Nanobody design against a Dyadobacter lipocalin-like protein

A tryptophan on one of the target's strands marks the binding site on this lipocalin-like domain-containing protein from Dyadobacter. Other strand residues add phenylalanine and leucine side chains, while the surrounding loops supply tyrosines and charged groups.

Target sequence: MLFKKTVIYILICLATGLTFACDRAAGTPQEAAEMLTASSRWKIEEIAVNDAVTFKDGKMTQQFGGVDFQRYMETVEIKKDGVFSGVFNGESTPFLLKWQITDKNITIGAAEGGSKGEWTVRPDDVRQDSFVMKTRSTAYDYPRMTTIALKFKAER

Starting nanobody (VHH, 117 residues): EVQLVESGGGLVQTGGSLRLSCTASGSLFRYYTFGWYRQVPGTQYELVAGINSGGSTKYEDSVKGRFTISRDNAKNTLYLQMNSLKPEDTGMYYCAGHTFIFPELSWGQGTQVTVSS

Predicted structure:
Amino acid sequence: MLFKKTVIYILICLATGLTFACDRAAGTPQEAAEMLTASSRWKIEEIAVNDAVTFKDGKMTQQFGGVDFQRYMETVEIKKDGVFSGVFNGESTPFLLKWQITDKNITIGAAEGGSKGEWTVRPDDVRQDSFVMKTRSTAYDYPRMTTIALKFKAER
Amino acid sequence: EVQLVESGGGLVQTGGSLRLSCTASGSLFRYYTFGWYRQVPGTQYELVAGINSGGSTKYEDSVKGRFTISRDNAKNTLYLQMNSLKPEDTGMYYCAGHTFIFPELSWGQGTQVTVSS
């Protein structure tokens, strides 16, 4: 009797340990899409420029390049029908983009053709309650290439 | 996305002035960060002046105090007032813009500025 209770306790501890490990990155683009669409809304937490955090929790932490903190994506929704809906800070009218799964990642871009550039989401940047989307552009520190990373947290 | 058309270039003598205009299509103009870029033949493009969606400006050192970038959101128009022009200001001038929605630059066709001695 005591050995069976001890084994049950060990299994409960192992399940608890697996519960902590369940806050892990997505393994595939399909799993990432399932995690992204499971939350109704995502709120901006950080903006990083070339891996340096320049904006956190509504405050600029350091100045870099031409990043426009007057107009940033404050909240986003990633919908199962392929729509990415974003709202700029201080606005109420959303703008719409399209997202799709590729072999390696998720891409987010204009709903119509002819747009310049796109955002990417790698599976290893997607967790239960956070994700990162990234782009590269010369627009922020011309002519140098800049990586822009937007980190979002799930809004409860 | 935005489509951009420049105008106002031309030939001017040293010390003269020109005003470049850039008219944009679309309803998202007010969200864009814009810049004026120039290319001297045989060189890379350089940012001359920039203006963000909130109206904050920046300038290349060689034009600071002589050039003024501005925008009129009601007219979807970007301007570059160029005063005290020098021969080294000669080049093809382009307007270009981006936003977090469309992060790569969208470019106009360019307008030639030639400053004679």
């Amino acid at each position: 009797m005591l050995f069976k209770k001890t084994v049950i306790y060990i299994l409960i501890c192992l399940a608890t340990g697996l519960t902590f490990a369940c806050d892990r990155a997505a393994g595939t683009p399909q799993e990432a899409a399932e995690m992204l669409t499971a939350s109704s809304r995502w709120k901006i937490e950080e903006i990083a420029v070339n891996d340096a955090v320049t904006f956190k929790d509504g405050k600029m932490t350091q100045q870099f390049g031409g990043v426009d903190f007057q107009r940033y994506m404050e909240t986003v929704e990633i919908k199962k029908d392929g729509v990415f809906s974003g709202v700029f800070n201080g606005e109420s009218t959303p703008f719409l983009l399209k997202w799709q799964i590729t072999d390696k990642n998720i891409t987010i871009g204009a709903a119509e053709g002819g747009s310049k550039g796109e955002w990417t989401v790698r599976p290893d940047d997607v967790r239960q309650d956070s994700f990162v989307m990234k782009t590269r552009s010369t627009a922020y520190d011309y002519p140098r290439m800049t990586t822009i990373a937007l980190k979002f947290k799930a809004e409860r | 996305e935005v489509q951009l058309v420049e105008s106002g270039g031309g030939l001017v003598q040293t010390g003269g002035s020109l005003r470049l205009s850039c008219t944009a299509s679309g309803s998202l103009f007010r969200y864009y960060t814009f810049g004026w870029y120039r290319q001297v033949p045989g060189t890379q493009y350089e940012l001359v002046a920039g203006i963000n969606s909130g109206g904050s400006t920046k300038y290349e050192d060689s034009v600071k105090g002589r050039f003024t970038i501005s925008r009129d959101n009601a007219k979807n128009t970007l301007y570059l007032q160029m005063n005290s022009l020098k021969p080294e200001d000669t080049g093809m001038y382009y307007c270009a813009g981006h936003t977090f929605i469309f992060p790569e630059l969208s470019w106009g066709q360019g307008t030639q500025v030639t400053v004679s001695s």

Numbering runs sequentially along each chain and follows no antibody scheme. All structures and effects on binding are computed predictions, not measurements. Each design applies script-chosen changes to the best design so far, called the parent.

In the starting model, the binder's CDR3 loop lies against the target's Trp119, Phe88 and Phe95 and the loop carrying Ala139 and Tyr140. CDR1 meets the target's Arg71, Phe88 and Glu91, CDR2 hydrogen bonds to its Asp68, and aromatic framework residues rest on its Tyr142.

In the His98Leu+Ile101Val design, the binder's predicted hold on the target is weaker. Both changes lie in CDR3. Leu98 meets the target's Ala139 and Tyr140, as histidine does. Val101 keeps the target's Phe88 and Phe95 and adds Met73, Leu97 and a backbone hydrogen bond to Trp119, while the binder's Phe102 loses the target's Ser115. These contacts do not readily explain the decline, and the starting design remains the parent.

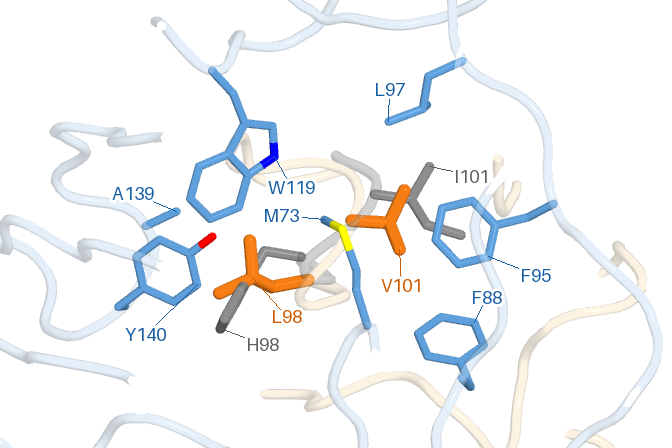
His98Leu+Ile101Val, with old side chains in gray, new ones in orange, and target residues including Phe88, Trp119 and Tyr140 in blue. Only one of the repeated predictions is pictured each time, with dashes for its possible hydrogen bonds; the discussion ignores those that don't recur across predictions.

For Glu104Tyr, predicted binding to the target is higher. Glutamate at this CDR3 position lies against the target's Lys116 and Gly117, and tyrosine keeps only Lys116. Elsewhere, the binder's His98 gains a hydrogen bond to the backbone of the target's Ala139, its Phe100 a backbone hydrogen bond to Tyr140, and its Glu1 a salt bridge with Lys116, although its Phe102 loses Ser115. Tyrosine may therefore help indirectly, by altering how the loop sits. This design becomes the parent.

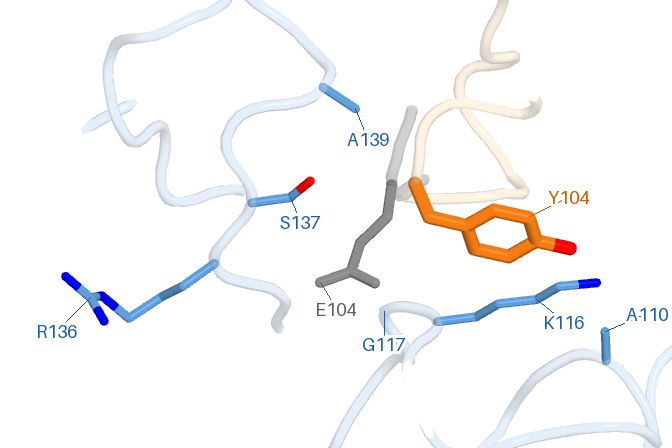
Glu104Tyr with the target's Ala110, Lys116, Gly117 and Ala139.

The modelled interface after Ile101Glu+Leu105Glu is plausibly far less stable. In the new parent, Ile101 sits among the target's Met73, Phe88, Phe95 and Leu97 and makes a backbone hydrogen bond to Trp119. Leu105, later in CDR3, covers the target's Ala139 and Tyr142. With both glutamates present, the binder cannot be placed reliably. Burying a charge among nonpolar side chains is a likely cost, though neither change is tested alone. The parent is kept.

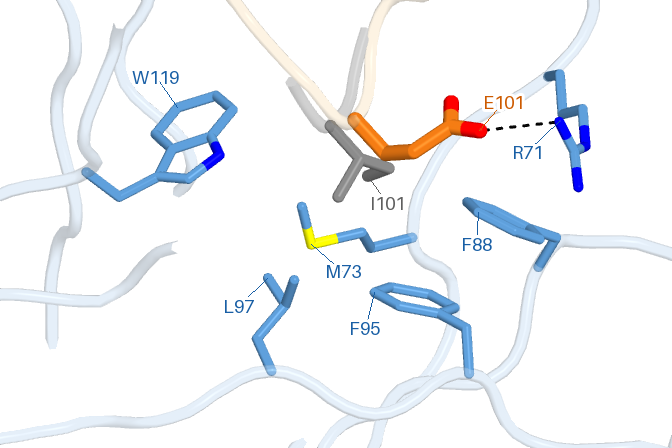
Ile101Glu with the target's Met73, Phe88, Phe95, Leu97 and Trp119.

Design His98Trp has lower predicted affinity than the parent. Tryptophan preserves histidine's contacts with the target's Ala139 and Tyr140, including the hydrogen bond, and extends to Val67 and Asp68. However, the binder's Phe100 loses its hydrogen bond to the target's Tyr140 and its contact with Ile148, and the binder's Ile101 loses the target's Met73. The larger ring seems to gain surface at its neighbours' expense, and it is not retained.

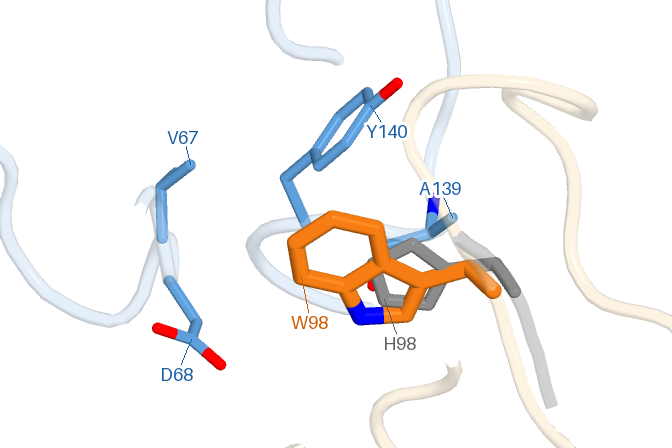
His98Trp with the target's Val67, Asp68, Ala139 and Tyr140.

In the Tyr31Leu+His98Lys design, the computed hold on the target is much weaker. Leu31 in CDR1 still touches the target's Arg71, Phe88 and Glu91, but lacks tyrosine's hydrogen bond to Glu91. Lys98 stays against the target's Ala139 and Tyr140 and now hydrogen bonds to the backbone of both. The contacts hardly account for so large a drop. One possibility is the cost of partly shielding lysine's charge from water. Neither change is carried forward from this design.

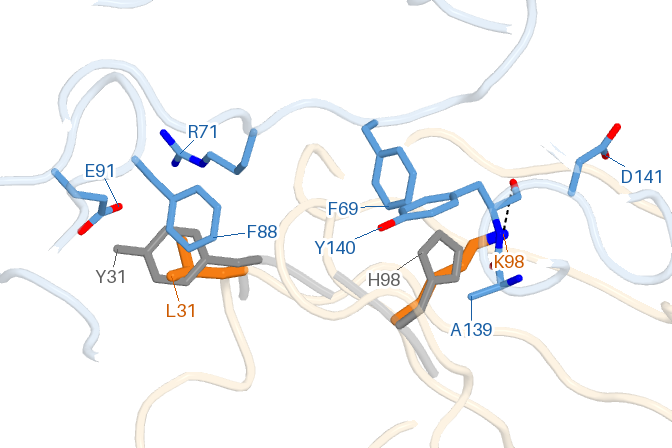
Tyr31Leu+His98Lys with the target's Arg71, Phe88, Glu91, Ala139 and Tyr140.

For Tyr31Gly, binding is predicted to be lower. Tyrosine lies across the target's Arg71, Phe88 and Glu91 and hydrogen bonds to the last, whereas glycine only grazes Arg71. Removing the side chain probably leaves this patch uncovered and may also loosen CDR1. The parent stands.

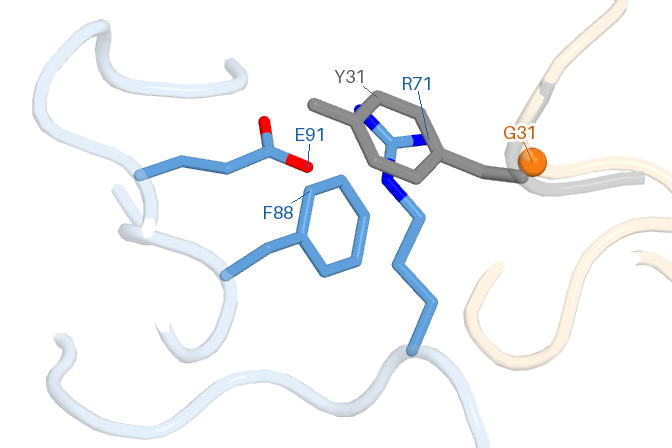
Tyr31Gly with the target's Arg71, Phe88 and Glu91.

The modelled interface after Leu28Phe+Phe100Ile is plausibly more stable. In CDR1, Leu28 only brushes the target's Phe88, while phenylalanine spreads over Phe88, Thr93, Pro94 and Phe95. In CDR3, Ile100 keeps the target's Ile47, Phe69 and Ile148 and the backbone hydrogen bond to Tyr140, but gives up Val67, Tyr72 and Leu150. Added aromatic packing in CDR1 could explain the gain, as could an easier fit for the smaller isoleucine. Both changes pass into the new parent.

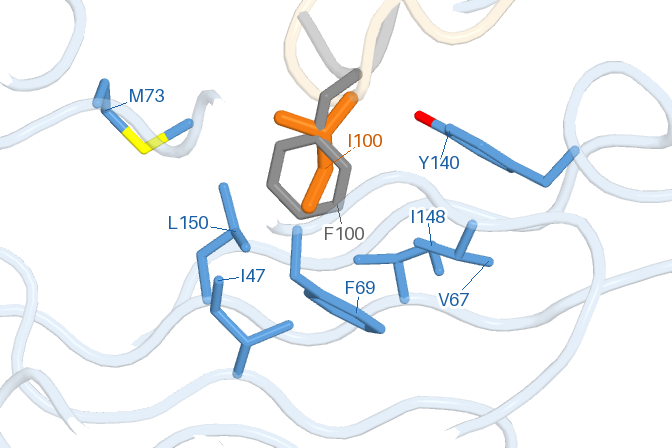
Phe100Ile with the target's Ile47, Val67, Phe69, Tyr140 and Ile148.

Design Tyr31Leu+Phe102Glu has higher predicted affinity than the parent. Leu31 again covers the target's Arg71, Phe88 and Glu91 without the hydrogen bond. In CDR3, Phe102 touches the target's Leu97, whereas Glu102 lies against Phe95. The binder's Phe28 also loses the target's Phe88, so the contacts offer no clear reason for the gain. Leucine's acceptance here hints that lysine was the problem in Tyr31Leu+His98Lys, although the backgrounds differ. This design becomes the parent.

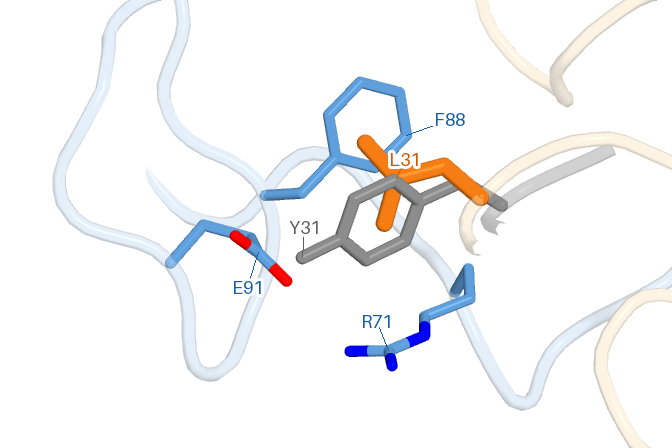
Tyr31Leu with the target's Arg71, Phe88 and Glu91.

In the His98Ile design, the binder's hold is expected to be weaker. Isoleucine still meets the target's Ala139 and Tyr140, but its side chain cannot hydrogen bond to the Ala139 backbone. The parent's salt bridge from binder Lys58 to target Asp141 also disappears, as does the contact from binder Tyr104 to target Ala110. Since tryptophan keeps the hydrogen bond and still falls short, histidine's size and shape probably matter along with its polarity. His98 stays.

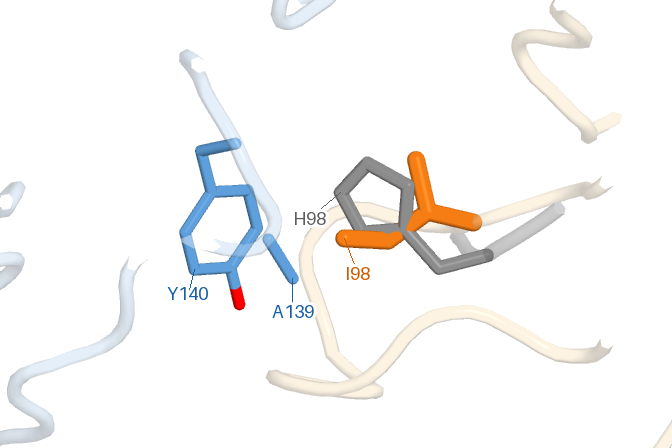
His98Ile with the target's Ala139 and Tyr140.

For His98Lys+Ile101Met, computed binding is lower. Lys98 touches the target's Ala139 and Tyr140, this time with no hydrogen bond. Met101 remains in the target's hydrophobic cluster and keeps the backbone bond to Trp119, trading Phe95 for Phe84 and Leu150. The result fits a preference for histidine at binder position 98, but a cost from the flexible methionine cannot be excluded. The parent is unchanged.

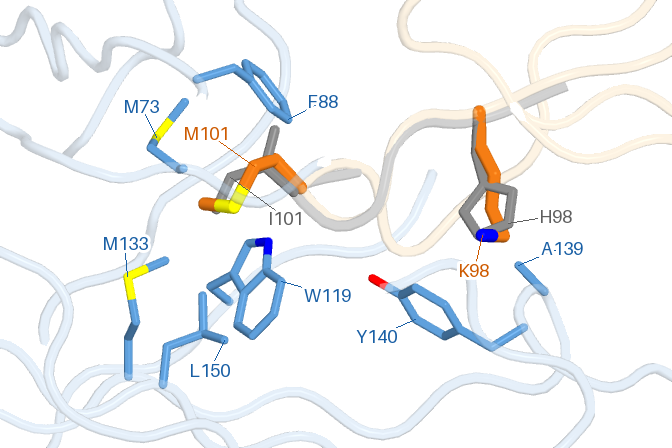
His98Lys+Ile101Met with the target's Met73, Phe88, Trp119, Tyr140 and Leu150.

The predicted interface after Ile101Asn+Pro103Thr is plausibly far less stable. In the parent, Ile101 fills the hydrophobic cluster, while Pro103 in CDR3 rests on the target's Gly117, Glu118, Trp119, Thr135 and Tyr140 and makes a backbone hydrogen bond to Ser137. No dependable binding position emerges for the new design. Asparagine would bring a polar amide into nonpolar surroundings, and losing proline would free the loop's backbone, so either could contribute. Both are dropped.

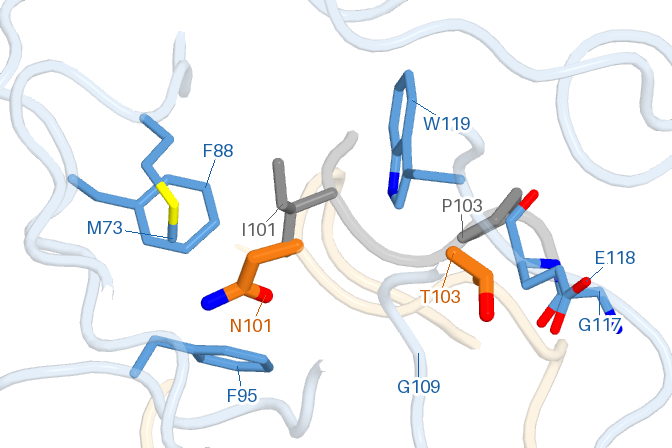
Ile101Asn+Pro103Thr laid onto the parent's pose, with the target's Phe88, Phe95, Gly117, Glu118 and Trp119.

Design Glu102Val has lower expected affinity than the parent. Both side chains touch the target's Phe95, but with valine the binder's Ile101 loses the target's Leu97, and the binder's Pro103 loses the target's Gly117. Valine branches close to the backbone and may nudge these neighbours out of place. Glu102 is retained.

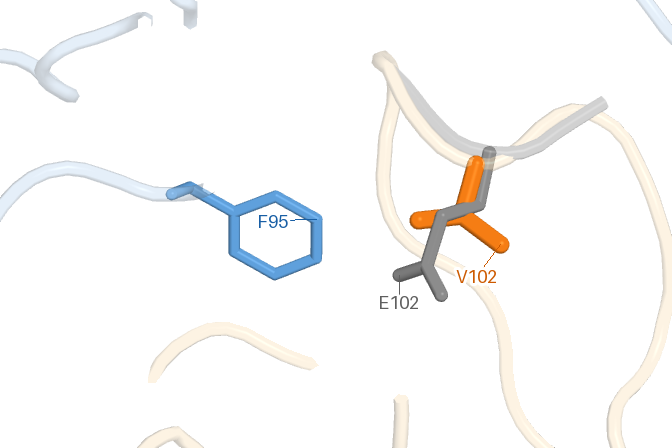
Glu102Val with the target's Phe95.

In the Ile101Leu+Tyr104His design, the predicted hold on the target is about the same. Leu101 keeps the target's Met73, Phe88 and Phe95 and the backbone bond to Trp119, gaining Phe84 while losing packing against Leu97 and Trp119. His104 exchanges tyrosine's packing against the target's Ala110 and Gly117 for Lys116 and a hydrogen bond to the Gly117 backbone. The binder's Ile100 also reaches the target's Met73. The pair seems tolerated, perhaps because an aliphatic chain and a ring are each replaced in kind, though opposing effects could cancel. The parent stays.

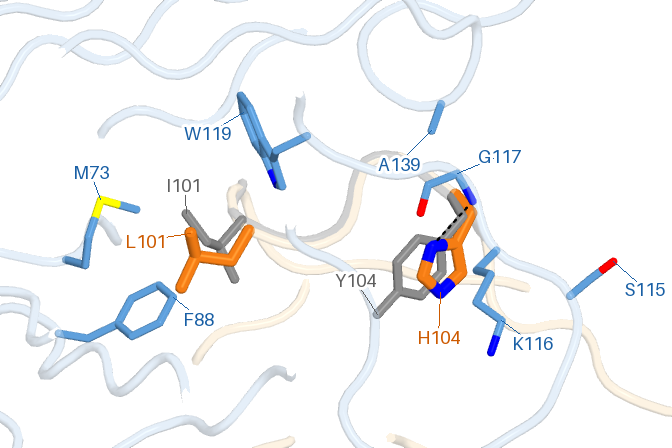
Ile101Leu+Tyr104His with the target's Met73, Phe88, Lys116, Gly117 and Trp119.

For Ile101Glu+Pro103Ala, predicted binding is far lower. The binder shifts on the target. Glu101 leaves the hydrophobic cluster and only skims the target's Arg71, and Ala103 retains just a faint touch on the target's Trp119 and Tyr140. The binder's Phe28 comes away from the target's Thr93 and Phe95. The binder's Arg30 also moves clear of the like-charged Arg71, but any relief appears insufficient. A charge at position 101 again looks costly, though the missing proline may share the blame. Neither change is kept.

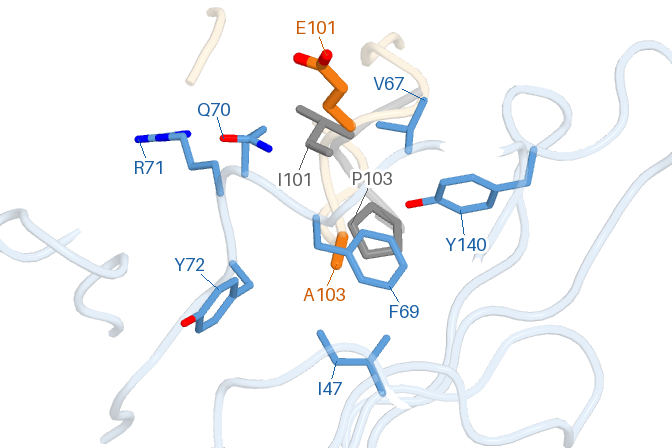
Ile101Glu+Pro103Ala with the parent laid onto the new pose, beside the target's Phe69, Arg71, Tyr72 and Tyr140.

The modelled interface after Thr33Ala+Tyr104Trp is plausibly less stable. Thr33 in CDR1 lightly touches the target's Asp68, and alanine makes no lasting contact. Trp104 leaves the target's Ala110 and spans Lys116 through Trp119, also touching and hydrogen bonding to Thr135. The binder gains further packing on the target's Leu97 and Tyr142. However, binder Tyr45 and His98 lose their hydrogen bonds to target Tyr142 and Ala139, and binder Lys58 loses its salt bridge with target Asp141. These polar losses may outweigh the added surface, though neither change is isolated. The parent is kept.

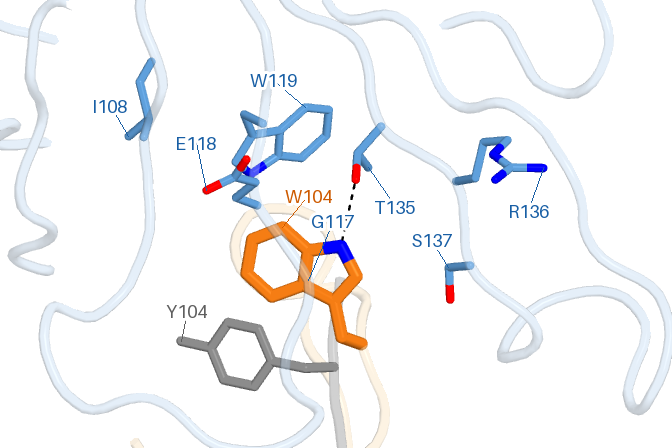
Tyr104Trp with the target's Gly117, Glu118, Trp119 and Thr135.

The best design overall is Leu28Phe+Tyr31Leu+Phe100Ile+Phe102Glu+Glu104Tyr. Its predicted binding is far better than that of the starting nanobody, and its interface is modelled with confidence.

Final sequence: EVQLVESGGGLVQTGGSLRLSCTASGSFFRLYTFGWYRQVPGTQYELVAGINSGGSTKYEDSVKGRFTISRDNAKNTLYLQMNSLKPEDTGMYYCAGHTIIEPYLSWGQGTQVTVSS

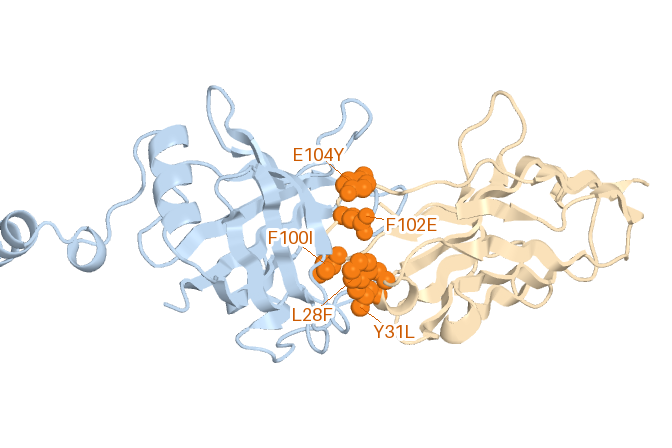
The whole final complex, with the target in pale blue, the binder in pale orange and the side chains that differ from the start as orange spheres.

The predictions favor a binder whose CDR3 places an aliphatic side chain, isoleucine or possibly leucine, at position 101, among the target's Met73, Phe88, Phe95 and Trp119. Alongside it they favor Pro103 against the target's Trp119, and His98 and Ile100 hydrogen bonded to the target's Ala139 and Tyr140. The binder's Tyr45 and Lys58 add polar links to that same target loop. At binder position 104, tyrosine is preferred to glutamate and histidine may serve, while at 102 glutamate is preferred to valine. In CDR1, the favored combination has phenylalanine at 28 over the target's Thr93 and Phe95, and a substantial side chain such as leucine at 31 over the target's Arg71, Phe88 and Glu91. Phe28, Leu31, Ile100 and Glu102 all enter through paired changes, so their separate shares of the gain are uncertain.

The predictions argue against glycine at binder position 31 and against replacing His98. Tryptophan at 98, or at 104 together with Thr33Ala, adds contacts yet lowers predicted binding. Most strongly disfavored are Tyr31Leu+His98Lys and the designs that pair a polar or charged residue at 101 with the loss of Pro103 or Leu105.